Researcher: Arginine recurs throughout this site on ribosomal large subunit pseudouridine synthase B from Salmonella typhimurium. The target sequence is: MSEKLQKVLARAGHGSRREIESIIEAGRVSVDGKIATLGDRVEVTPGLKIRIDGHLISVKESAEQICRVLAYYKPEGELCTRNDPEGRPTVFDRLPKLRGARWIAVGRLDVNTCGLLLFTTDGELANRLMHPSREVEREYAVRVFGQVDESKLRDLSRGVQLEDGPAAFKTIKFSGGEGINQWYNVTLTEGRNREVRRLWEAVGVQVSRLIRVRYGDIPLPKGLPRGGWTELDLAQTNYLRGLVELPPETSSKVAVEKDRRRMKANQIRRAVKRHSQIAGGRRSGGRNNNG

The starting design, a 92-residue minibinder, is: EEDLEDVIEDFQDYPDSEAARRLLDRIRRSRDYSPEALRAAKRETDRLLAAGELDEETADALRRLFDAAERQGDRKELEDVFELLVYMFDSY

The predicted pose of the binder on its target:
Amino acid sequence: MSEKLQKVLARAGHGSRREIESIIEAGRVSVDGKIATLGDRVEVTPGLKIRIDGHLISVKESAEQICRVLAYYKPEGELCTRNDPEGRPTVFDRLPKLRGARWIAVGRLDVNTCGLLLFTTDGELANRLMHPSREVEREYAVRVFGQVDESKLRDLSRGVQLEDGPAAFKTIKFSGGEGINQWYNVTLTEGRNREVRRLWEAVGVQVSRLIRVRYGDIPLPKGLPRGGWTELDLAQTNYLRGLVELPPETSSKVAVEKDRRRMKANQIRRAVKRHSQIAGGRRSGGRNNNG
Amino acid sequence: EEDLEDVIEDFQDYPDSEAARRLLDRIRRSRDYSPEALRAAKRETDRLLAAGELDEETADALRRLFDAAERQGDRKELEDVFELLVYMFDSY
Repeated sequence: MSEKLQKVLARAGHGSRREIESIIEAGRVSVDGKIATLGDRVEVTPGLKIRIDGHLISVKESAEQICRVLAYYKPEGELCTRNDPEGRPTVFDRLPKLRGARWIAVGRLDVNTCGLLLFTTDGELANRLMHPSREVEREYAVRVFGQVDESKLRDLSRGVQLEDGPAAFKTIKFSGGEGINQWYNVTLTEGRNREVRRLWEAVGVQVSRLIRVRYGDIPLPKGLPRGGWTELDLAQTNYLRGLVELPPETSSKVAVEKDRRRMKANQIRRAVKRHSQIAGGRRSGGRNNNG
Repeated sequence: EEDLEDVIEDFQDYPDSEAARRLLDRIRRSRDYSPEALRAAKRETDRLLAAGELDEETADALRRLFDAAERQGDRKELEDVFELLVYMFDSY
């Protein structure tokens, strides 16, 4: 089945749509020895040869993508963007390199928030997990500064009015600290802009530290250093897929169902195109600690 | 000729535009996906671009989105799409 050339290149991680259109328009892309033009379509087969600036690149058919998921311990100070014009550090900088695929963030964490951020090669998984109708639970460890009494905790549990509507924590549990510097574990089933911080601020309490420690039943892995990552095993990946009604993945050595695109033909929403980062680098940091 | 799925894929790369977030959220809250409302959203996109509040890449993605939304017309699909897009631009 043919696909738009720019979609194939974006999925392989060669840039944004605008960047790829520019590269194609500049005559820098060839397909099987012929200079490509904007709007060209290709059929991804083992014999297909695509070159950018004369360099052969690796591409994959959309149905050949195996769903992989990483747990990343996002440090404070990293942006949840693929490219920053000012060159600031991003959450993508330390991820392992992929050939013919790209990492897609499952939601976002604010620059000043650290903790668990999931990445996947499956854009449909990412979109379904993020969608508020799925009510996937997120848990945060929050250090607060200020007086916290029963009245404030009650308000946070029952609801307060924020600028974008009413909001409340699903659960609030004291987890440590003394005086005016206390830790709480809180849960939400949605991810509105700065929601944890705004809830505490609405009751007159400042957030000094915010760490996402769980997404659904996936916890921030024990022993994972800040800035490190580990890949989820098949069981955890299929937990996430089942949570959002996607078919289970098979082992990494079993081909992804070739008709995945056809089985999804009636899918009304696909928000996220997968990009693979250019392959050829070494992995940095992080690993799965099953034990 | 682009469908909604193709256009939605563009938004993975533009997570931090406050102007885009506000525009998308306004549409989501209004629940008005009529051709008139979508064309007004395109005009607002052009205004924001001219005012320097959007870059060209984000503005192009928004215009493509509104064109695709106008062509397809399914209210439930559009409600889901705009809800998802707003959450793509949000940060925690």

How should I read the effects of mutating the binder?

Modeller: The structures and outcomes are all computed, and only experiments could confirm them. Each candidate is compared with the reference, the best design so far. Initially that is the starting design, which has no reliable placement on the target.

Researcher: What do E77W and D80E do in helix 5?

Modeller: The candidate underperforms in silico. One acid becomes aromatic and another lengthens, but the binder still lacks a dependable pose, so contacts cannot explain the decline.

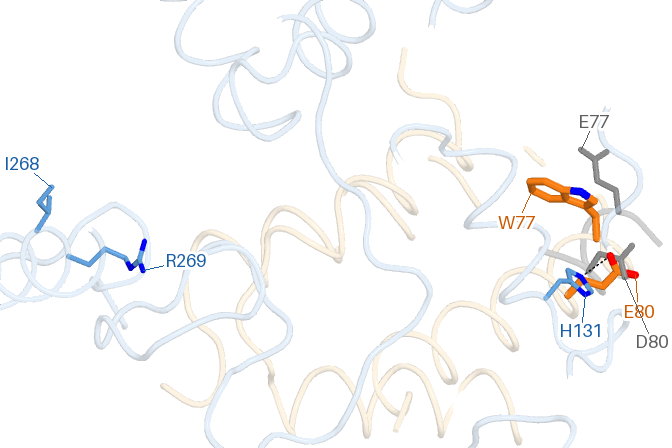
D80E and E77W with target His131, Ile268 and Arg269; old side chains are gray, new ones orange and target residues blue. Only one of the repeated predictions is pictured each time, with dashes for its possible hydrogen bonds; the text goes by what most predictions agree on, which may be fewer bonds.

Researcher: What about E57W in helix 4 with Y92E at the C-terminus?

Modeller: Predicted binding is improved, and this becomes the reference. A defined pose emerges, with binder Trp57 against target Arg18. Binder Glu92 forms salt bridges with target Arg138 and Arg212, which neutral tyrosine could not, and hydrogen bonds to Tyr140 and the Arg108 backbone. An acid seems suited to this basic patch, though neither mutation can take sole credit.

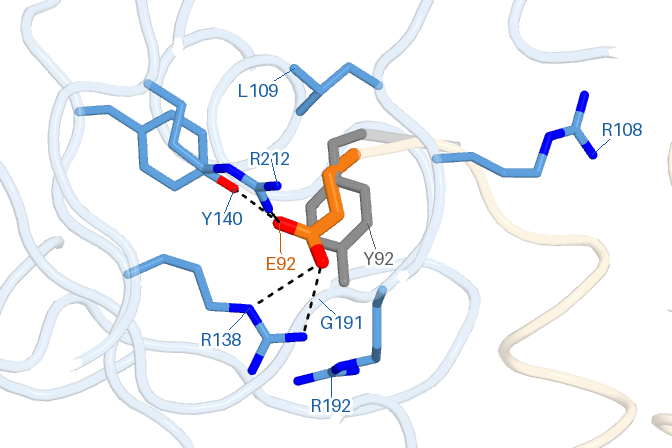
Y92E with target Arg108, Arg138, Tyr140 and Arg212.

Researcher: And shortening that acid with E92D?

Modeller: It is predicted to weaken binding, so binder Glu92 stays. The charge is the same, yet the pose becomes uncertain. Glutamate's extra methylene may be needed to reach the target arginines while the backbone stays in place.

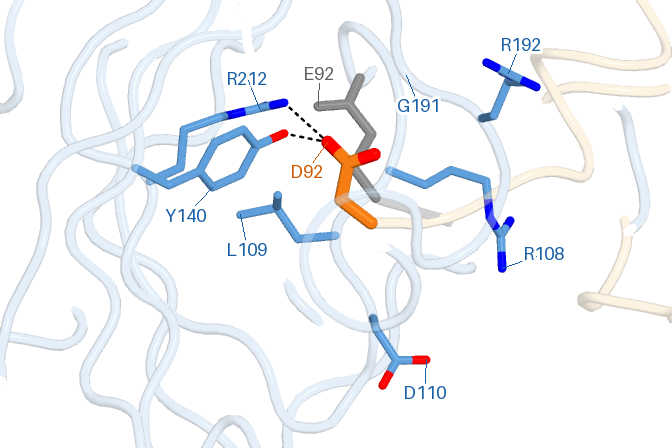
E92D with target Arg108, Tyr140 and Arg212.

Researcher: How does D10G in helix 1 fare with E92T?

Modeller: The pair is expected to reduce affinity. Binder Gly10 loses the salt bridge to target Arg17. Binder Thr92 still hydrogen bonds to target Tyr140 but gives up Arg138 and Arg212. Lost charge pairing is a plausible cause, although contacts also shift elsewhere and the mutations' effects cannot be separated.

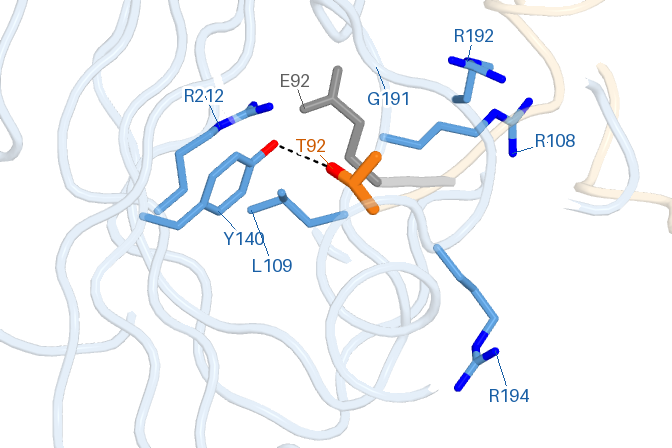
E92T with target Tyr140, Gly191 and Arg212.

Researcher: What happens when R64D reverses a charge in helix 4?

Modeller: Predicted binding is essentially unchanged, and the reference stands. Binder Arg64 lies near the similarly charged target Arg17, whereas aspartate pairs with Arg17 and Arg18. Losses elsewhere may offset that gain: binder Glu2 parts from target Arg17, and binder Pro15 from target Arg108.

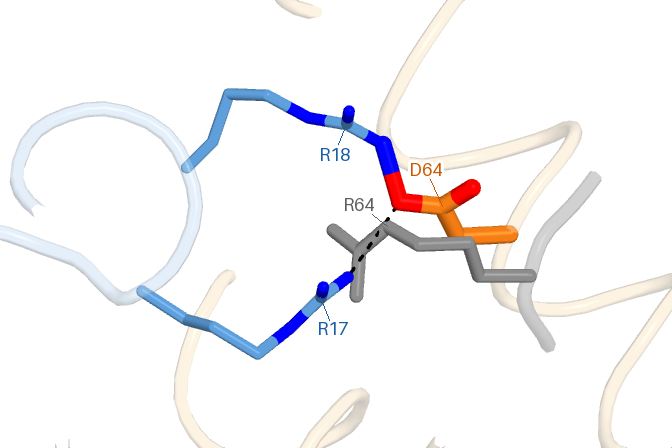
R64D with target Arg17 and Arg18.

Researcher: What of Y87E in helix 5?

Modeller: It is predicted to diminish binding sharply. Binder Tyr87 rests against target Gly107, Met130, Pro132 and Gly191 and hydrogen bonds to Arg138. With glutamate, the binder cannot be placed reliably. A flexible acid probably cannot replace the ring's broad packing surface, even with arginine nearby.

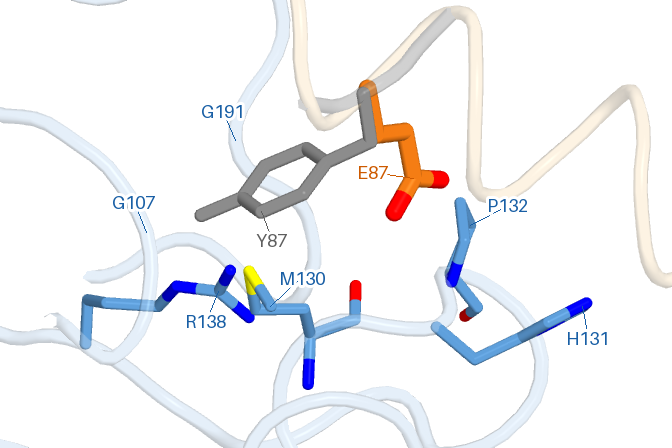
Y87E laid onto the earlier design's pose, with target Met130, Pro132, Arg138 and Gly191.

Researcher: And D90S, in the binder's tail?

Modeller: This candidate outperforms the reference in silico and replaces it. Either residue touches target Asn193, so the direct contact does not explain the gain. Elsewhere, binder Arg21 meets target Asn193, binder Glu83 meets target Pro132, and binder Tyr87 trades target Met130 for Arg192, while binder Pro15 leaves target Arg108. A small neutral residue may let the interface settle differently.

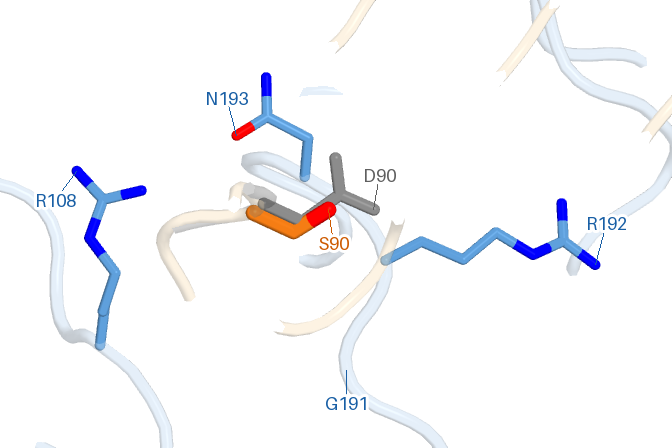
D90S with target Arg108, Arg192 and Asn193.

Researcher: How does a larger ring do, with Y87W?

Modeller: Predicted binding is reduced. Binder Trp87 keeps target Pro132 and Gly191 but touches Glu190 in place of Arg192, and binder Trp57 loses target Glu19. Taken with Y87E, this suggests that tyrosine's particular shape or hydroxyl matters.

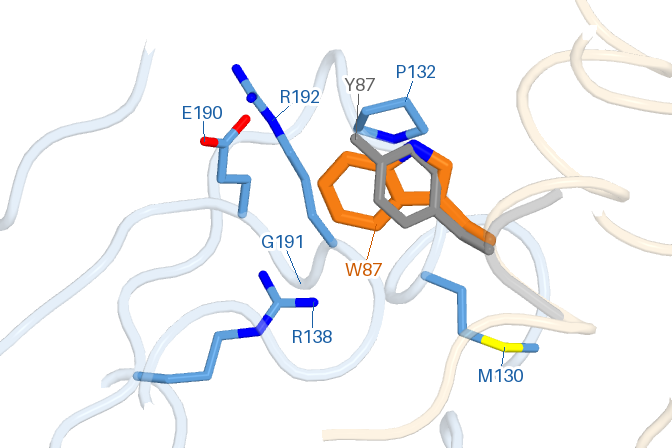
Y87W with target Pro132, Glu190, Gly191 and Arg192.

Researcher: What about Q12K, in the loop after helix 1, with S90D?

Modeller: Together they are expected to reduce affinity greatly, and no dependable pose remains. In the reference, binder Gln12 hydrogen bonds to target Arg102 and Asn127 and lies against Ile104. Lysine might be repelled by that arginine, but S90D also undoes the earlier gain, so the blame cannot be assigned.

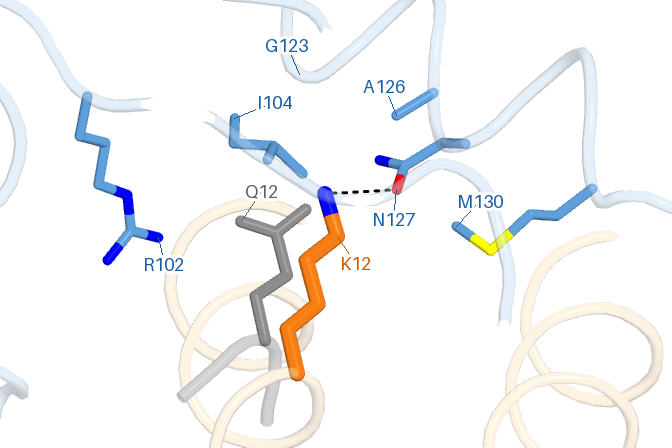
Q12K with target Arg102, Ile104 and Asn127.

Researcher: What does L84F do in helix 5?

Modeller: It underperforms in silico. Leucine and phenylalanine both contact target Asn127, Met130 and His131. However, binder Asp80 loses its backbone hydrogen bond to target His131, and binder Trp57 leaves target Glu19. The bulkier ring may nudge the binder out of position.

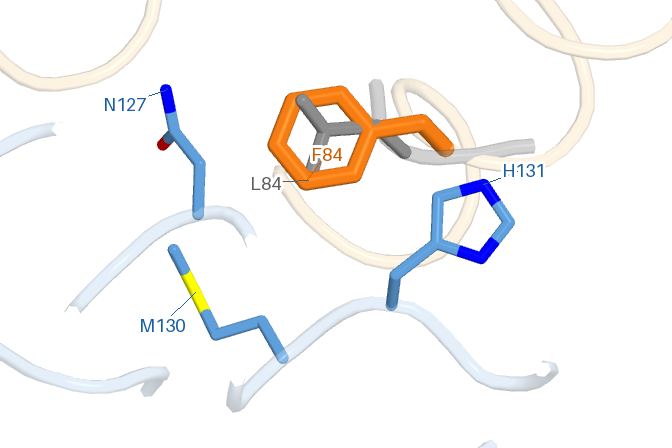
L84F with target Asn127, Met130 and His131.

Researcher: And E5S in helix 1 together with E92W?

Modeller: The combination is predicted to weaken binding. Binder Glu5 only grazes target Lys7, and serine finds no lasting partner. Binder Trp92 spreads over target residues including Leu109, Tyr140, Leu188 and Val196, but forfeits the salt bridges to Arg138 and Arg212. Added packing may be a poor substitute for charge pairing, though E5S could contribute.

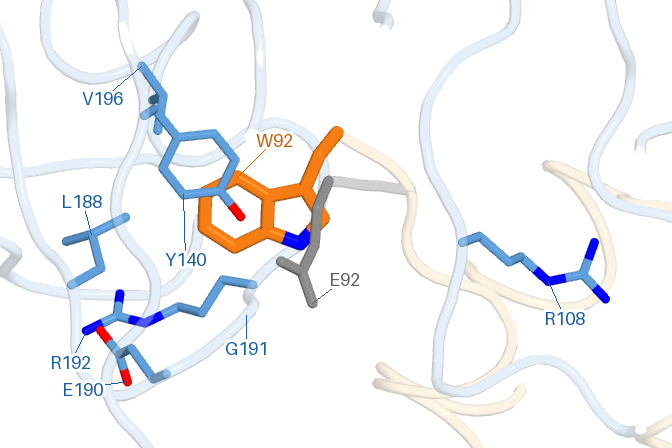
E92W with target Tyr140, Leu188 and Val196.

Researcher: What comes of D6E, also in helix 1?

Modeller: Predicted binding is about the same, so the reference keeps Asp6. That residue pairs with target Lys4 and Arg17, while glutamate retains only Lys4. The link to Arg17 appears dispensable from this position.

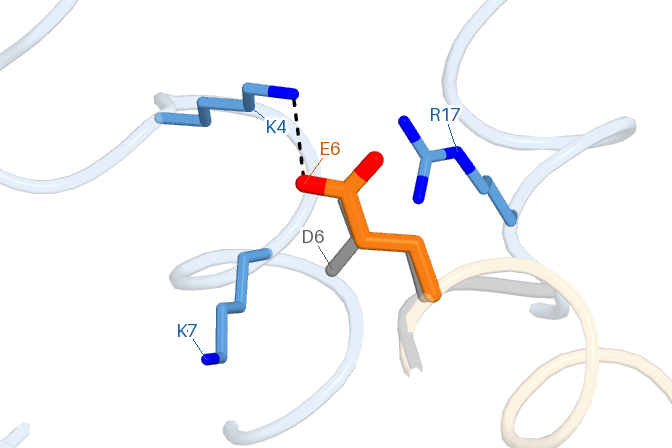
D6E with target Lys4, Lys7 and Arg17.

Researcher: How about P15A, in the loop after that helix?

Modeller: It is predicted to boost binding and is carried forward. Binder Pro15 merely brushes target Thr81 and Asn83, whereas Ala15 makes a backbone hydrogen bond to target Arg108. Binder Tyr87 gains a hydrogen bond to target Glu190, and binder Glu2 loses both an attraction to target Arg17 and a repulsion from Glu21. Removing proline's ring may free the loop to fit better.

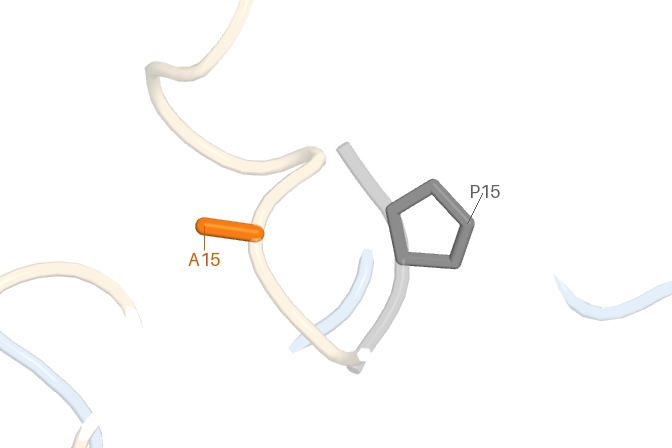
P15A, with the old binder laid onto the new pose and no target residue close enough to draw.

Researcher: What do E2D, near the N-terminus, and W57D in helix 4 do?

Modeller: They are expected to enhance affinity, and both enter the reference. The old residues hardly reach the target. Now binder Asp2 forms salt bridges with target Lys4 and Arg17, while binder Asp57 and its neighbour Glu56 pair with target Arg18. Matching this basic surface with acids probably helps, though each mutation's share is unknown.

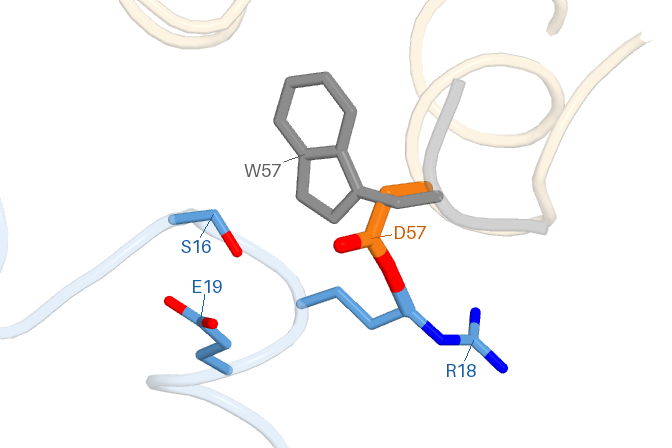
W57D with target Ser16, Arg18 and Glu19.

Researcher: What does S90D do by itself?

Modeller: Predicted binding is greatly reduced. Binder Asp90 still touches target Asn193 and adds Arg192, so the contacts do not account for the drop. One possibility is that its charge is partly shielded from water without gaining a salt bridge. That would also fit the earlier benefit of D90S.

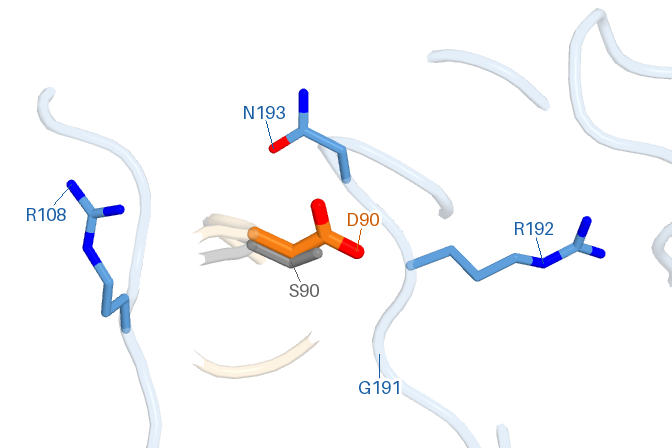
S90D with target Arg108, Arg192 and Asn193.

Researcher: And I8L in helix 1 with R64G in helix 4?

Modeller: This candidate underperforms in silico. Binder Ile8 has only a glancing contact with target Asn127, and neither new residue holds onto the target. Glycine removes the repulsion from target Arg17 but also the packing against it, and may loosen the helix. Despite new contacts elsewhere, binder Glu9 loses target Lys7, and binder Asp13 loses target Arg82 and Phe92. Either mutation could be responsible.

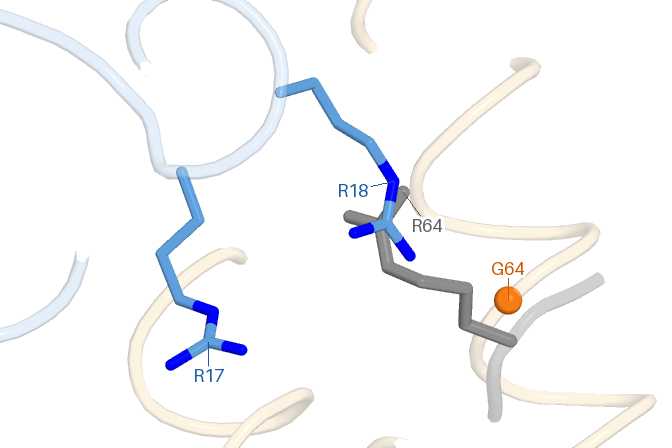
R64G with target Arg17 and Arg18.

Researcher: Which design is best overall?

Modeller: The reference that emerges from E2D and W57D, which far outperforms the start in silico and has a confidently modelled interface. Relative to the start, it carries E2D, P15A, E57D, D90S and Y92E. Its sequence is: EDDLEDVIEDFQDYADSEAARRLLDRIRRSRDYSPEALRAAKRETDRLLAAGELDEDTADALRRLFDAAERQGDRKELEDVFELLVYMFSSE

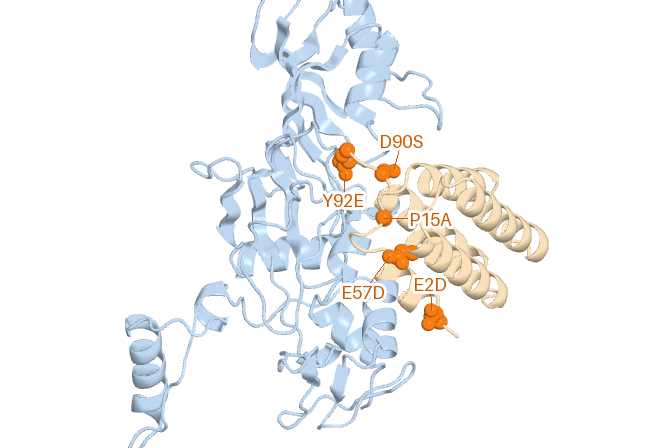
The whole final complex, with the target pale blue, the binder pale orange and side chains that differ from the start as orange spheres.

Researcher: What does this target want from a binder?

Modeller: The predictions favor well-placed acids. Binder Glu92 reaches target Arg138, Arg212 and Tyr140. Binder acids at 2, 6, 9 and 10 face target Lys4, Lys7 and Arg17, and those at 56, 57 and 60 gather around target Arg18.

They also favor closely fitting neutral residues on the binder: Tyr87 against target Pro132 and Gly191, Leu84 against target Asn127, serine at 90 and alanine at 15. Binder Gln12, Asp13 and Tyr14 add hydrogen bonds and packing, though none is varied alone.

The predictions argue against shortening the acid at 92, and probably against neutralizing it. They also disfavor extra bulk at 84 or 87, and especially an acid at 87 or 90. Even on this arginine-rich surface, added negative charge is expected to help only where it can pair up without displacing other useful contacts.